Q: The starting design is a 94-residue minibinder: SHEDVAKQADILDLMNEAAMKAGLKNAPVNKIVRKITDTATLMAGLKAVLALIREKKRRAPSRDVAESEARVESLIEQLSKLPPVNLTNVLHII

Its target is the gammaproteobacterial 1,6-anhydro-N-acetylmuramyl-L-alanine amidase AmpD: MLISNHILDSAKLVRSPNYSERINDYDIRLIVIHCISLPPKIYGNSYIEDFFCNKLNTNDHEYFREIKDLRVSSHVLIKRSGEIIQFVPFNKKAWHAGLSSFKNEENCNEFSIGIELEGYHTEKYTNNQYESLVEVSKALINNYRDLNKDNIVGHSDISPERKEDPGKYFEWSYYLERL

Co-folded model of the target and the binder:
């Protein structure tokens, strides 16, 4: 898998409007692993894509009425099947980290890549998700000189009192050993 | 109602945005945010963030800090007119 013009060549491209400019387009030195499911613990639909594109249909579930005005995105989503979807070019800022800190630097969106795994923080992830995550992470490390396997973290690592994702069932050793 | 939850989730998200724009440190703001579970704790959180912004304003005034102060003051006003809700179901998205 290769990156061309900050886009994965083998991912489905679904362009999100929920992005902004990085202060320094070359400042890409952190990968943040998240999880998401909409509704919570429900998988195999397109609601996450709809949500990141401000197209969530609030008639489909009452929970969607509660989140409809939130504006968030990630660079990449990896579905339970291992399908890879990209929403934001890697040189642009996705809106994924919120209030966050890494090595005493605030506002991690500014210098990071957000990868969402379709899942929930109390559940395991699929083998296909790990395979796709390794493939995407290798592409990122090979393309961006300031990325390596020592600067990949969970959302809970940069927002430890606020966020729980990817959760204790995310197999960090299994993932990192394959990079 | 679901619409009342949506309005207050948006207020929480806008509070977080104002804190980031004002250049507040993550650790003290996260301690505030993790206590937010409903309308009452959201109001307490807004007031706590406003106090941090005002302290920042005294030490390092800027247009961003002044705008963030005005934004949080407006969010407090808006929230004061809204009915009580539970926010726990939306916190993991924010």
């Amino acid at each position: 898998m290769l990156i061309s013009n900050h886009i994965l060549d083998s991912a489905k491209l679904v362009r999100s409007p929920n992005y902004s400019e990085r202060i320094n387009d070359y400042d890409i030195r952190l990968i943040v692993i998240h999880c998401i499911s909409l509704p919570p613990k429900i998988y195999g639909n397109s609601y996450i894509e709809d949500f990141f594109c401000n197209k969530l249909n609030t008639n489909d579930h009452e929970y969607f009425r509660e989140i409809k005005d939130l504006r968030v995105s990630s660079h990449v989503l990896i579905k339970r099947s291992g399908e890879i979807i990209q929403f934001v070019p890697f040189n642009k800022k996705a809106w994924h980290a919120g209030l966050s800190s890494f090595k005493n630097e605030e506002n991690c969106n500014e210098f990071s890549i957000g990868i969402e795994l379709e899942g929930y923080h109390t559940e395991k992830y699929t083998n296909n998700q790990y395979e796709s995550l390794v493939e995407v992470s290798k592409a990122l490390i090979n393309n961006y000189r300031d990325l390596n396997k020592d600067n990949i973290v969970g959302h809970s690592d940069i927002s430890p009192e606020r966020k729980e994702d990817p959760g204790k069932y995310f197999e960090w050793s299994y993932y990192l050993e394959r990079l | 109602s679901h619409e009342d939850v949506a309005k207050q989730a948006d207020i929480l998200d806008l509070m977080n945005e104002a804190a980031m724009k004002a250049g507040l440190k993550n650790a003290p703001v996260n301690k505030i945010v993790r206590k937010i579970t409903d309308t009452a704790t959201l109001m307490a959180g807004l007031k706590a963030v406003l106090a941090l912004i005002r302290e920042k304003k005294r030490r390092a005034p800027s247009r961003d800090v002044a705008e963030s102060e005005a934004r949080v003051e407006s969010l407090i006003e808006q929230l004061s007119k809204l009915p009580p809700v539970n926010l726990t179901n939306v916190l993991h998205i924010i």

How does the binder sit?

A: Every structure and outcome here is computed, not measured. Binder helix 1 runs past target Glu66 and Leu70 to Leu99. Helix 2 also meets target Leu99, along with loop residues Glu106, Glu161 and Arg162. Helix 5 and the tail bring binder Val90, Ile93 and Ile94 to a hydrophobic patch formed by target Ile36, Phe51, Ile67 and Leu70. Each round mutates the working design, the best binder so far, and is compared with it.

Q: What does Val5Asn + Met20Trp do?

A: It gives a large predicted loss. In helix 1, Val5 rests on target Glu66, and Met20 on target Gly98, Leu99 and Asn107. The variant has no reliable pose, so its contacts are unknown, and neither mutation can be blamed alone.

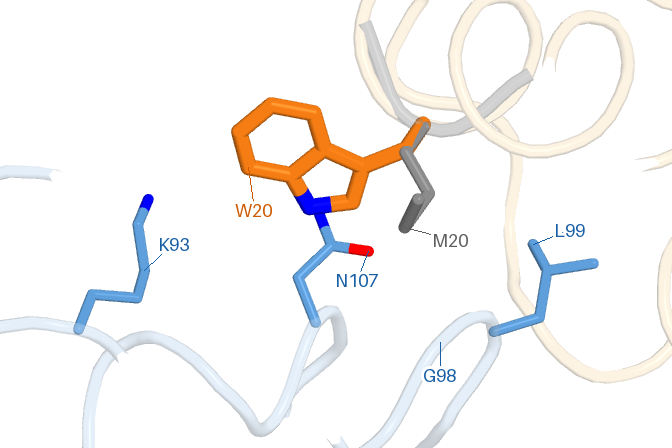
Met20Trp is overlaid on the earlier pose, with the old side chain gray, the new one orange, and target Lys93, Gly98, Leu99 and Asn107 blue. The close-ups each come from a single predicted structure, whose polar contacts are dashed; the text counts only contacts that most of the models share.

Q: And Val90Leu, in helix 5?

A: Predicted affinity is much lower. Val90 lies against target Glu66 and Ile67, while the leucine variant cannot be placed with confidence. Both residues are hydrophobic, so length or branching may matter here.

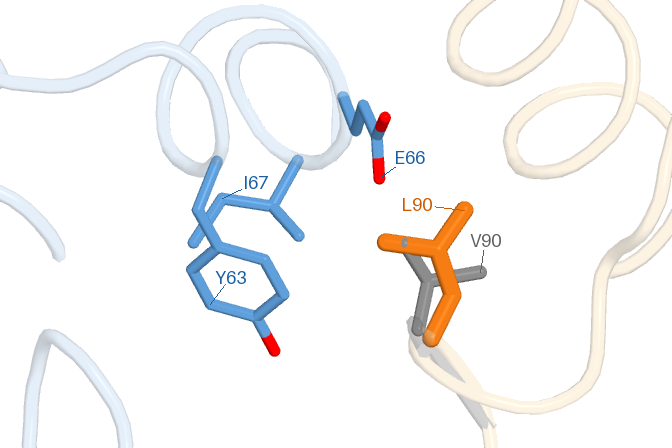
Val90Leu is overlaid on the earlier pose beside target Tyr63, Glu66 and Ile67.

Q: How does Ala6Lys fare?

A: It comes out far behind in the prediction. Ala6 in helix 1 touches target Glu66. Lysine could in principle pair with that acid, but no dependable pose emerges, perhaps because a long side chain lacks room.

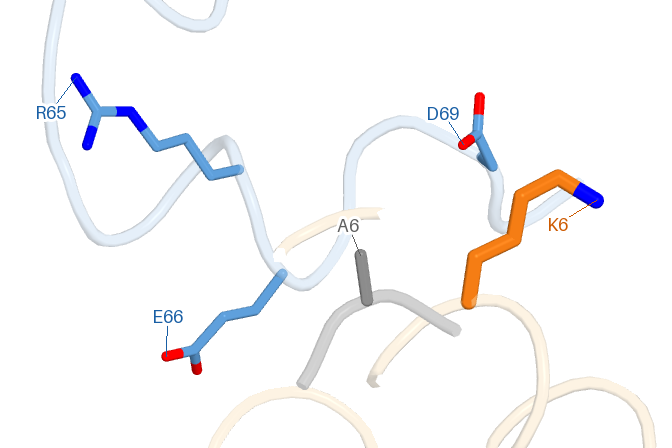
Ala6Lys appears with target Arg65, Glu66 and Asp69.

Q: What about Asn16Trp + Asn30Val?

A: The predicted effect is strongly negative. Asn16 in helix 1 meets target Leu99, and Asn30 in helix 2 meets target Arg162. Both polar amides become hydrophobic side chains, whose contacts are unresolved. This round cannot separate their effects.

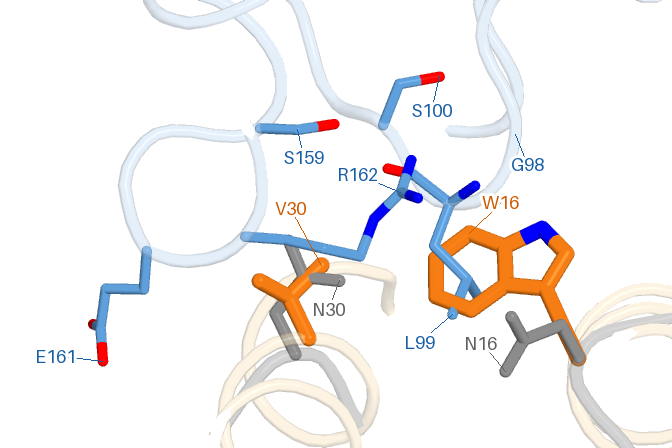
Asn16Trp + Asn30Val is overlaid on the earlier pose near target Leu99, Glu161 and Arg162.

Q: And Ile94Tyr, at the tail?

A: It is expected to reduce affinity sharply. Ile94 contacts target Leu70, and its backbone hydrogen-bonds to target Arg162. The larger ring may not fit, though the variant's placement is too uncertain to tell.

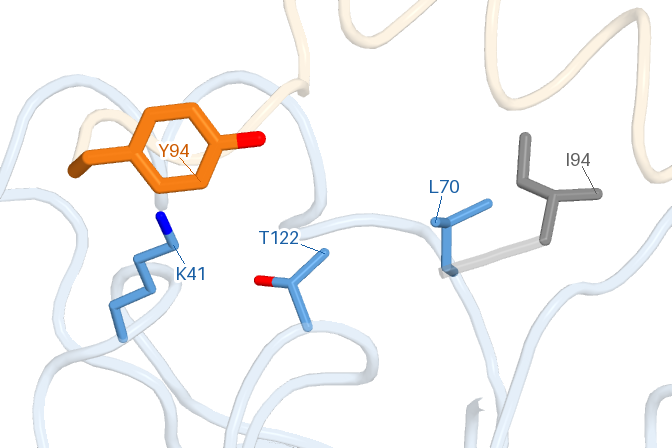
Ile94Tyr is overlaid on the earlier pose with target Lys41, Leu70 and Thr122.

Q: What happens with Lys31Arg?

A: Predicted affinity is far lower. Lys31 in helix 2 only grazes target Glu161, and arginine keeps the charge, yet the pose becomes unreliable. The contacts do not explain this.

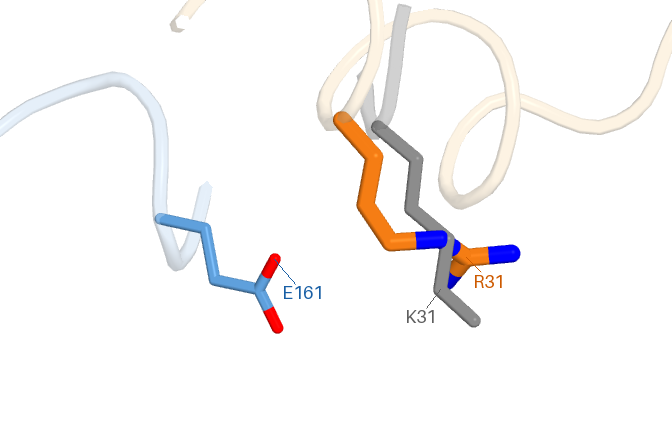
Lys31Arg is shown beside target Glu161.

Q: What does Asn16Trp do alone?

A: It brings a large predicted loss, even with binder Asn30 intact. Asn16 lies on target Leu99, but the tryptophan variant finds no clear position. A hydrophobic neighbour apparently does not guarantee that a big ring is welcome.

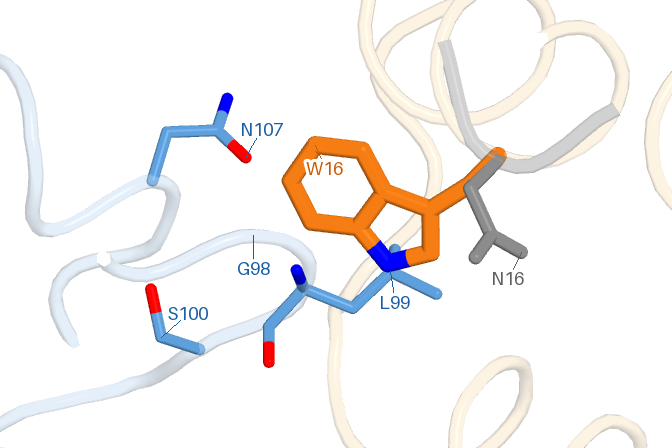
Asn16Trp is overlaid on the earlier pose near target Gly98, Leu99, Ser100 and Asn107.

Q: And Met20Val + Val29Leu?

A: The pair falls far behind in the prediction, without a trustworthy pose. Met20 and Val29 meet target Leu99 from helices 1 and 2. Shortening one and lengthening the other may spoil that shared fit.

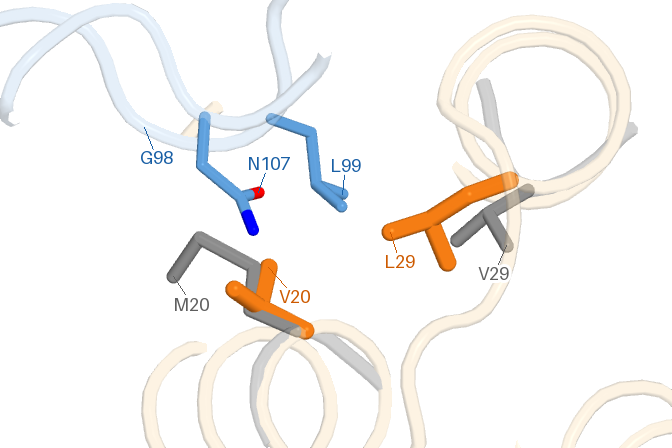
Met20Val + Val29Leu is overlaid on the earlier pose around target Gly98, Leu99 and Asn107.

Q: How about Asn16His + Val90Leu?

A: The predicted effect is heavily negative. The original residues touch target Leu99 and target Glu66 and Ile67, respectively; the new contacts are uncertain. Val90Leu already does badly alone, so this says little about histidine.

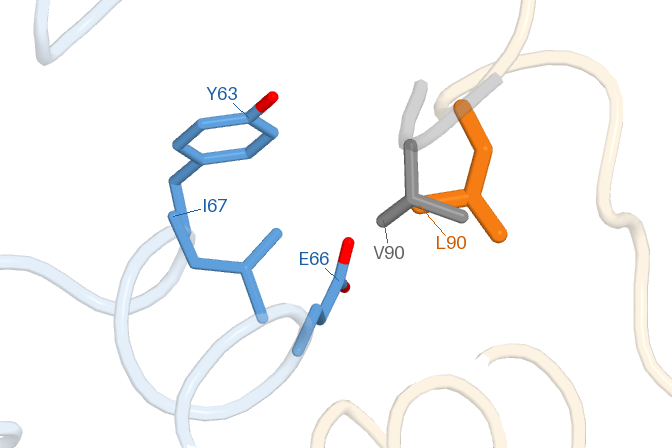
Val90Leu is overlaid on the earlier pose against target Tyr63, Glu66 and Ile67.

Q: What comes of Met20Gln?

A: Predicted affinity is much lower, and no convincing pose forms. Glutamine has roughly methionine's reach, but its polar end may be a poor substitute against target Gly98, Leu99 and Asn107.

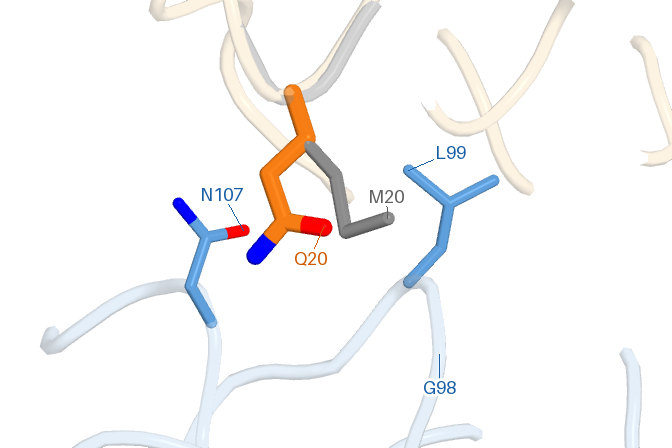
Met20Gln is overlaid on the earlier pose by target Gly98, Leu99 and Asn107.

Q: And Glu3Met + Asn16Ile?

A: Together they are expected to reduce affinity. In helix 1, Glu3 only brushes target Arg65, while Asn16 contacts target Leu99. With both made hydrophobic, the placement is doubtful and the cause cannot be isolated.

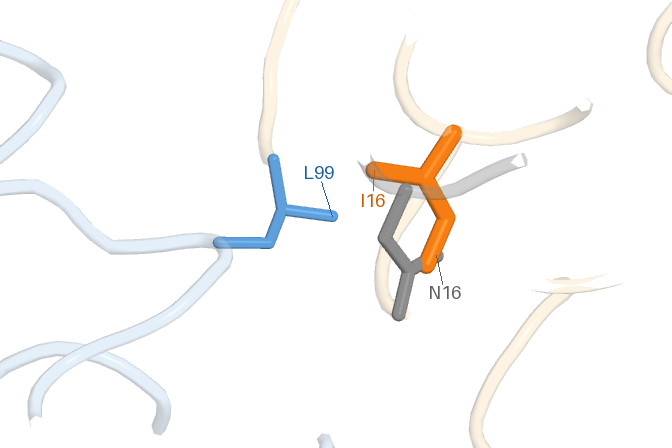
Asn16Ile appears beside target Leu99.

Q: What does Lys25Arg do?

A: It produces a large predicted loss, so the start remains the working design. Lys25, in a binder loop, has only glancing contact with target Glu106, and the variant has no reliable pose. The contacts offer no explanation.

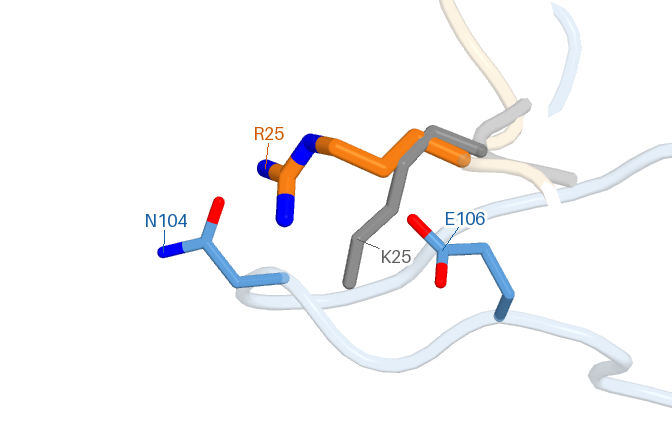
Lys25Arg is shown with target Asn104 and Glu106.

Q: How does Asp10Arg fare?

A: Predicted affinity is higher, and this becomes the working design. Asp10 in helix 1 scarcely reaches target Asp69 and Leu70, whereas Arg10 lies against Asp69. Replacing a negative charge with a positive one beside an acid plausibly helps. Target Lys68 also gains a salt bridge with binder Glu3 and contact with binder Ala6, while binder Val33 leaves target Arg162.

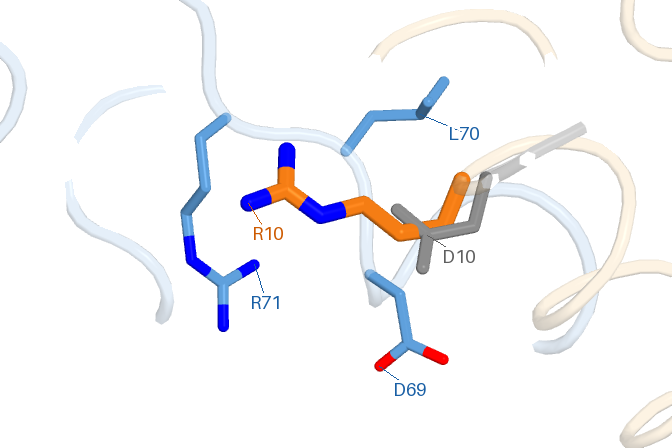
Asp10Arg appears with target Asp69, Leu70 and Arg71.

Q: What about Leu24His + Asn89Lys?

A: It comes out far behind in the prediction. Binder loop residue Leu24 skims target Glu106, and Asn89 in helix 5 skims target Tyr63 and Glu66. Such light contacts, with no dependable new pose, leave the cause open.

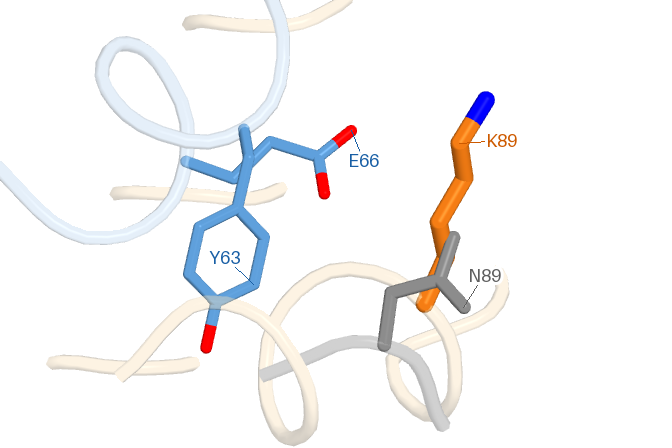
Asn89Lys is overlaid on the earlier pose near target Tyr63 and Glu66.

Q: And Asn89Tyr?

A: The predicted effect is strongly negative, and the pose is uncertain. Asn89's slight contact with target Tyr63 and Glu66 does not account for that. It might instead support the binder's local shape.

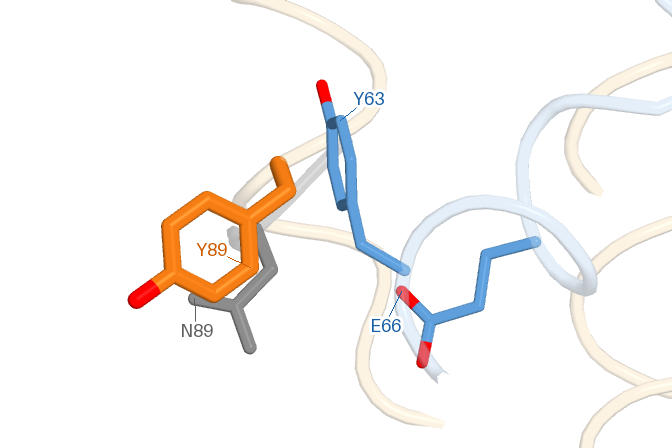
Asn89Tyr is shown with target Tyr63 and Glu66.

Q: What does Met20Gln do with Arg10 present?

A: It gives a predicted loss and is not kept. Gln20 still touches target Asn107 and hydrogen-bonds to the backbone of target Gly98, and binder Val33 returns to target Arg162. However, methionine's packing on target Gly98 and Leu99 goes, as does its backbone hydrogen bond to target Asn107. The new polar contact seems not to repay those losses.

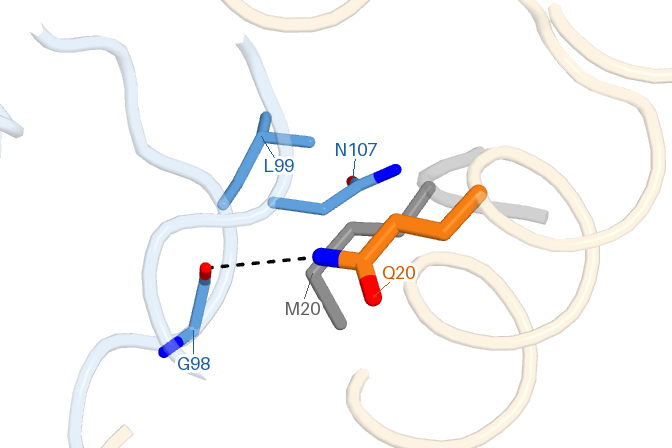
Met20Gln appears among target Gly98, Leu99 and Asn107.

Q: What happens with Asp13Gln?

A: It is expected to enhance affinity greatly, and it joins Arg10 in the working design. Gln13 in helix 1 keeps aspartate's contact with target Leu70 and adds a hydrogen bond to the backbone of target Arg71. Binder Ala9 now touches target Leu70 too. Glutamine reaches further, can donate hydrogen bonds and removes a negative charge near target Asp69, any of which may contribute.

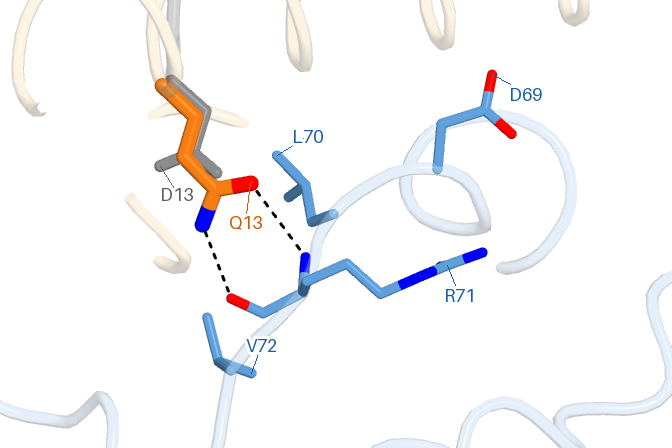
Asp13Gln is shown with target Asp69, Leu70, Arg71 and Val72.

Q: And Asn26Ser + Val29Ala?

A: The pair brings a predicted gain and is carried forward. In helix 2, Ser26 keeps asparagine's contacts with target Leu99 and Ser100 and its backbone hydrogen bond to target Glu106, adding a side-chain bond to that glutamate. Ala29, like valine, touches target Leu99.

Binder Asn30 now contacts target Glu161 and hydrogen-bonds to target Arg162 and the backbone of target Leu99. Binder Arg34 loses its packing and salt bridge with target Glu161, and binder Ala6 loses contact with target Asp69. Smaller side chains may let the helix settle differently, but neither mutation can be credited alone.

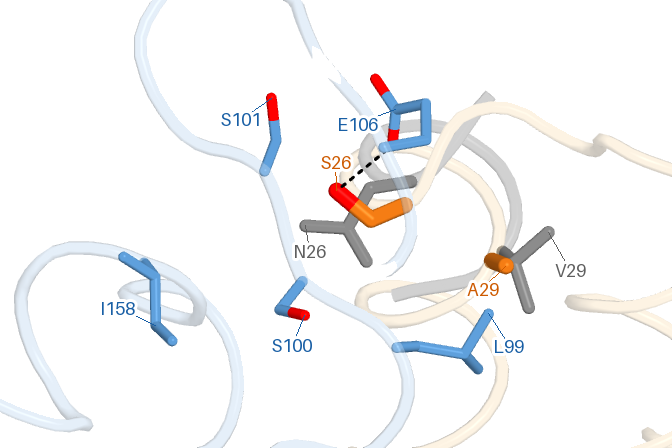
Asn26Ser + Val29Ala appears with target Leu99, Ser100, Ser101 and Glu106.

Q: Which design is best overall?

A: The one carrying Asp10Arg + Asp13Gln + Asn26Ser + Val29Ala, which has a confidently modelled interface and is far ahead of the start in the prediction: SHEDVAKQARILQLMNEAAMKAGLKSAPANKIVRKITDTATLMAGLKAVLALIREKKRRAPSRDVAESEARVESLIEQLSKLPPVNLTNVLHII

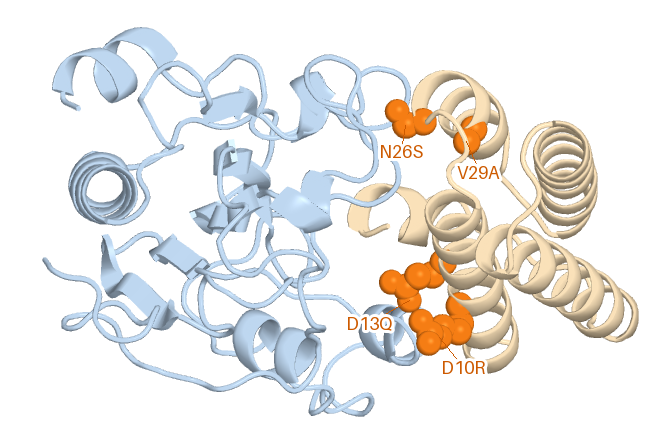
The whole final complex shows the target in pale blue, the binder in pale orange and the mutated side chains as orange spheres.

Q: What does this target want from a binder?

A: Along target Asp69 to Arg71, the predictions favor replacing the binder's aspartates with a positive side chain at 10 and a neutral hydrogen-bonding one at 13. Around target Leu99, they favor Asn16, the flexible hydrophobic Met20, and small residues at 26 and 29 as a pair, with Ser26 bonding to target Glu106 and Asn30 to target Arg162. Compact binder Val5, Ala6 and Val90 sit against target Glu66, binder His92 bonds to target Tyr63, and binder Ile93 and Ile94 cover the hydrophobic patch, though positions 92 and 93 are never varied.

The predictions disfavor the bulkier residues tried at binder positions 6, 16, 89, 90 and 94, and glutamine at 20. They also favor keeping lysine at 25 and 31, where even the similar arginine brings a large predicted loss.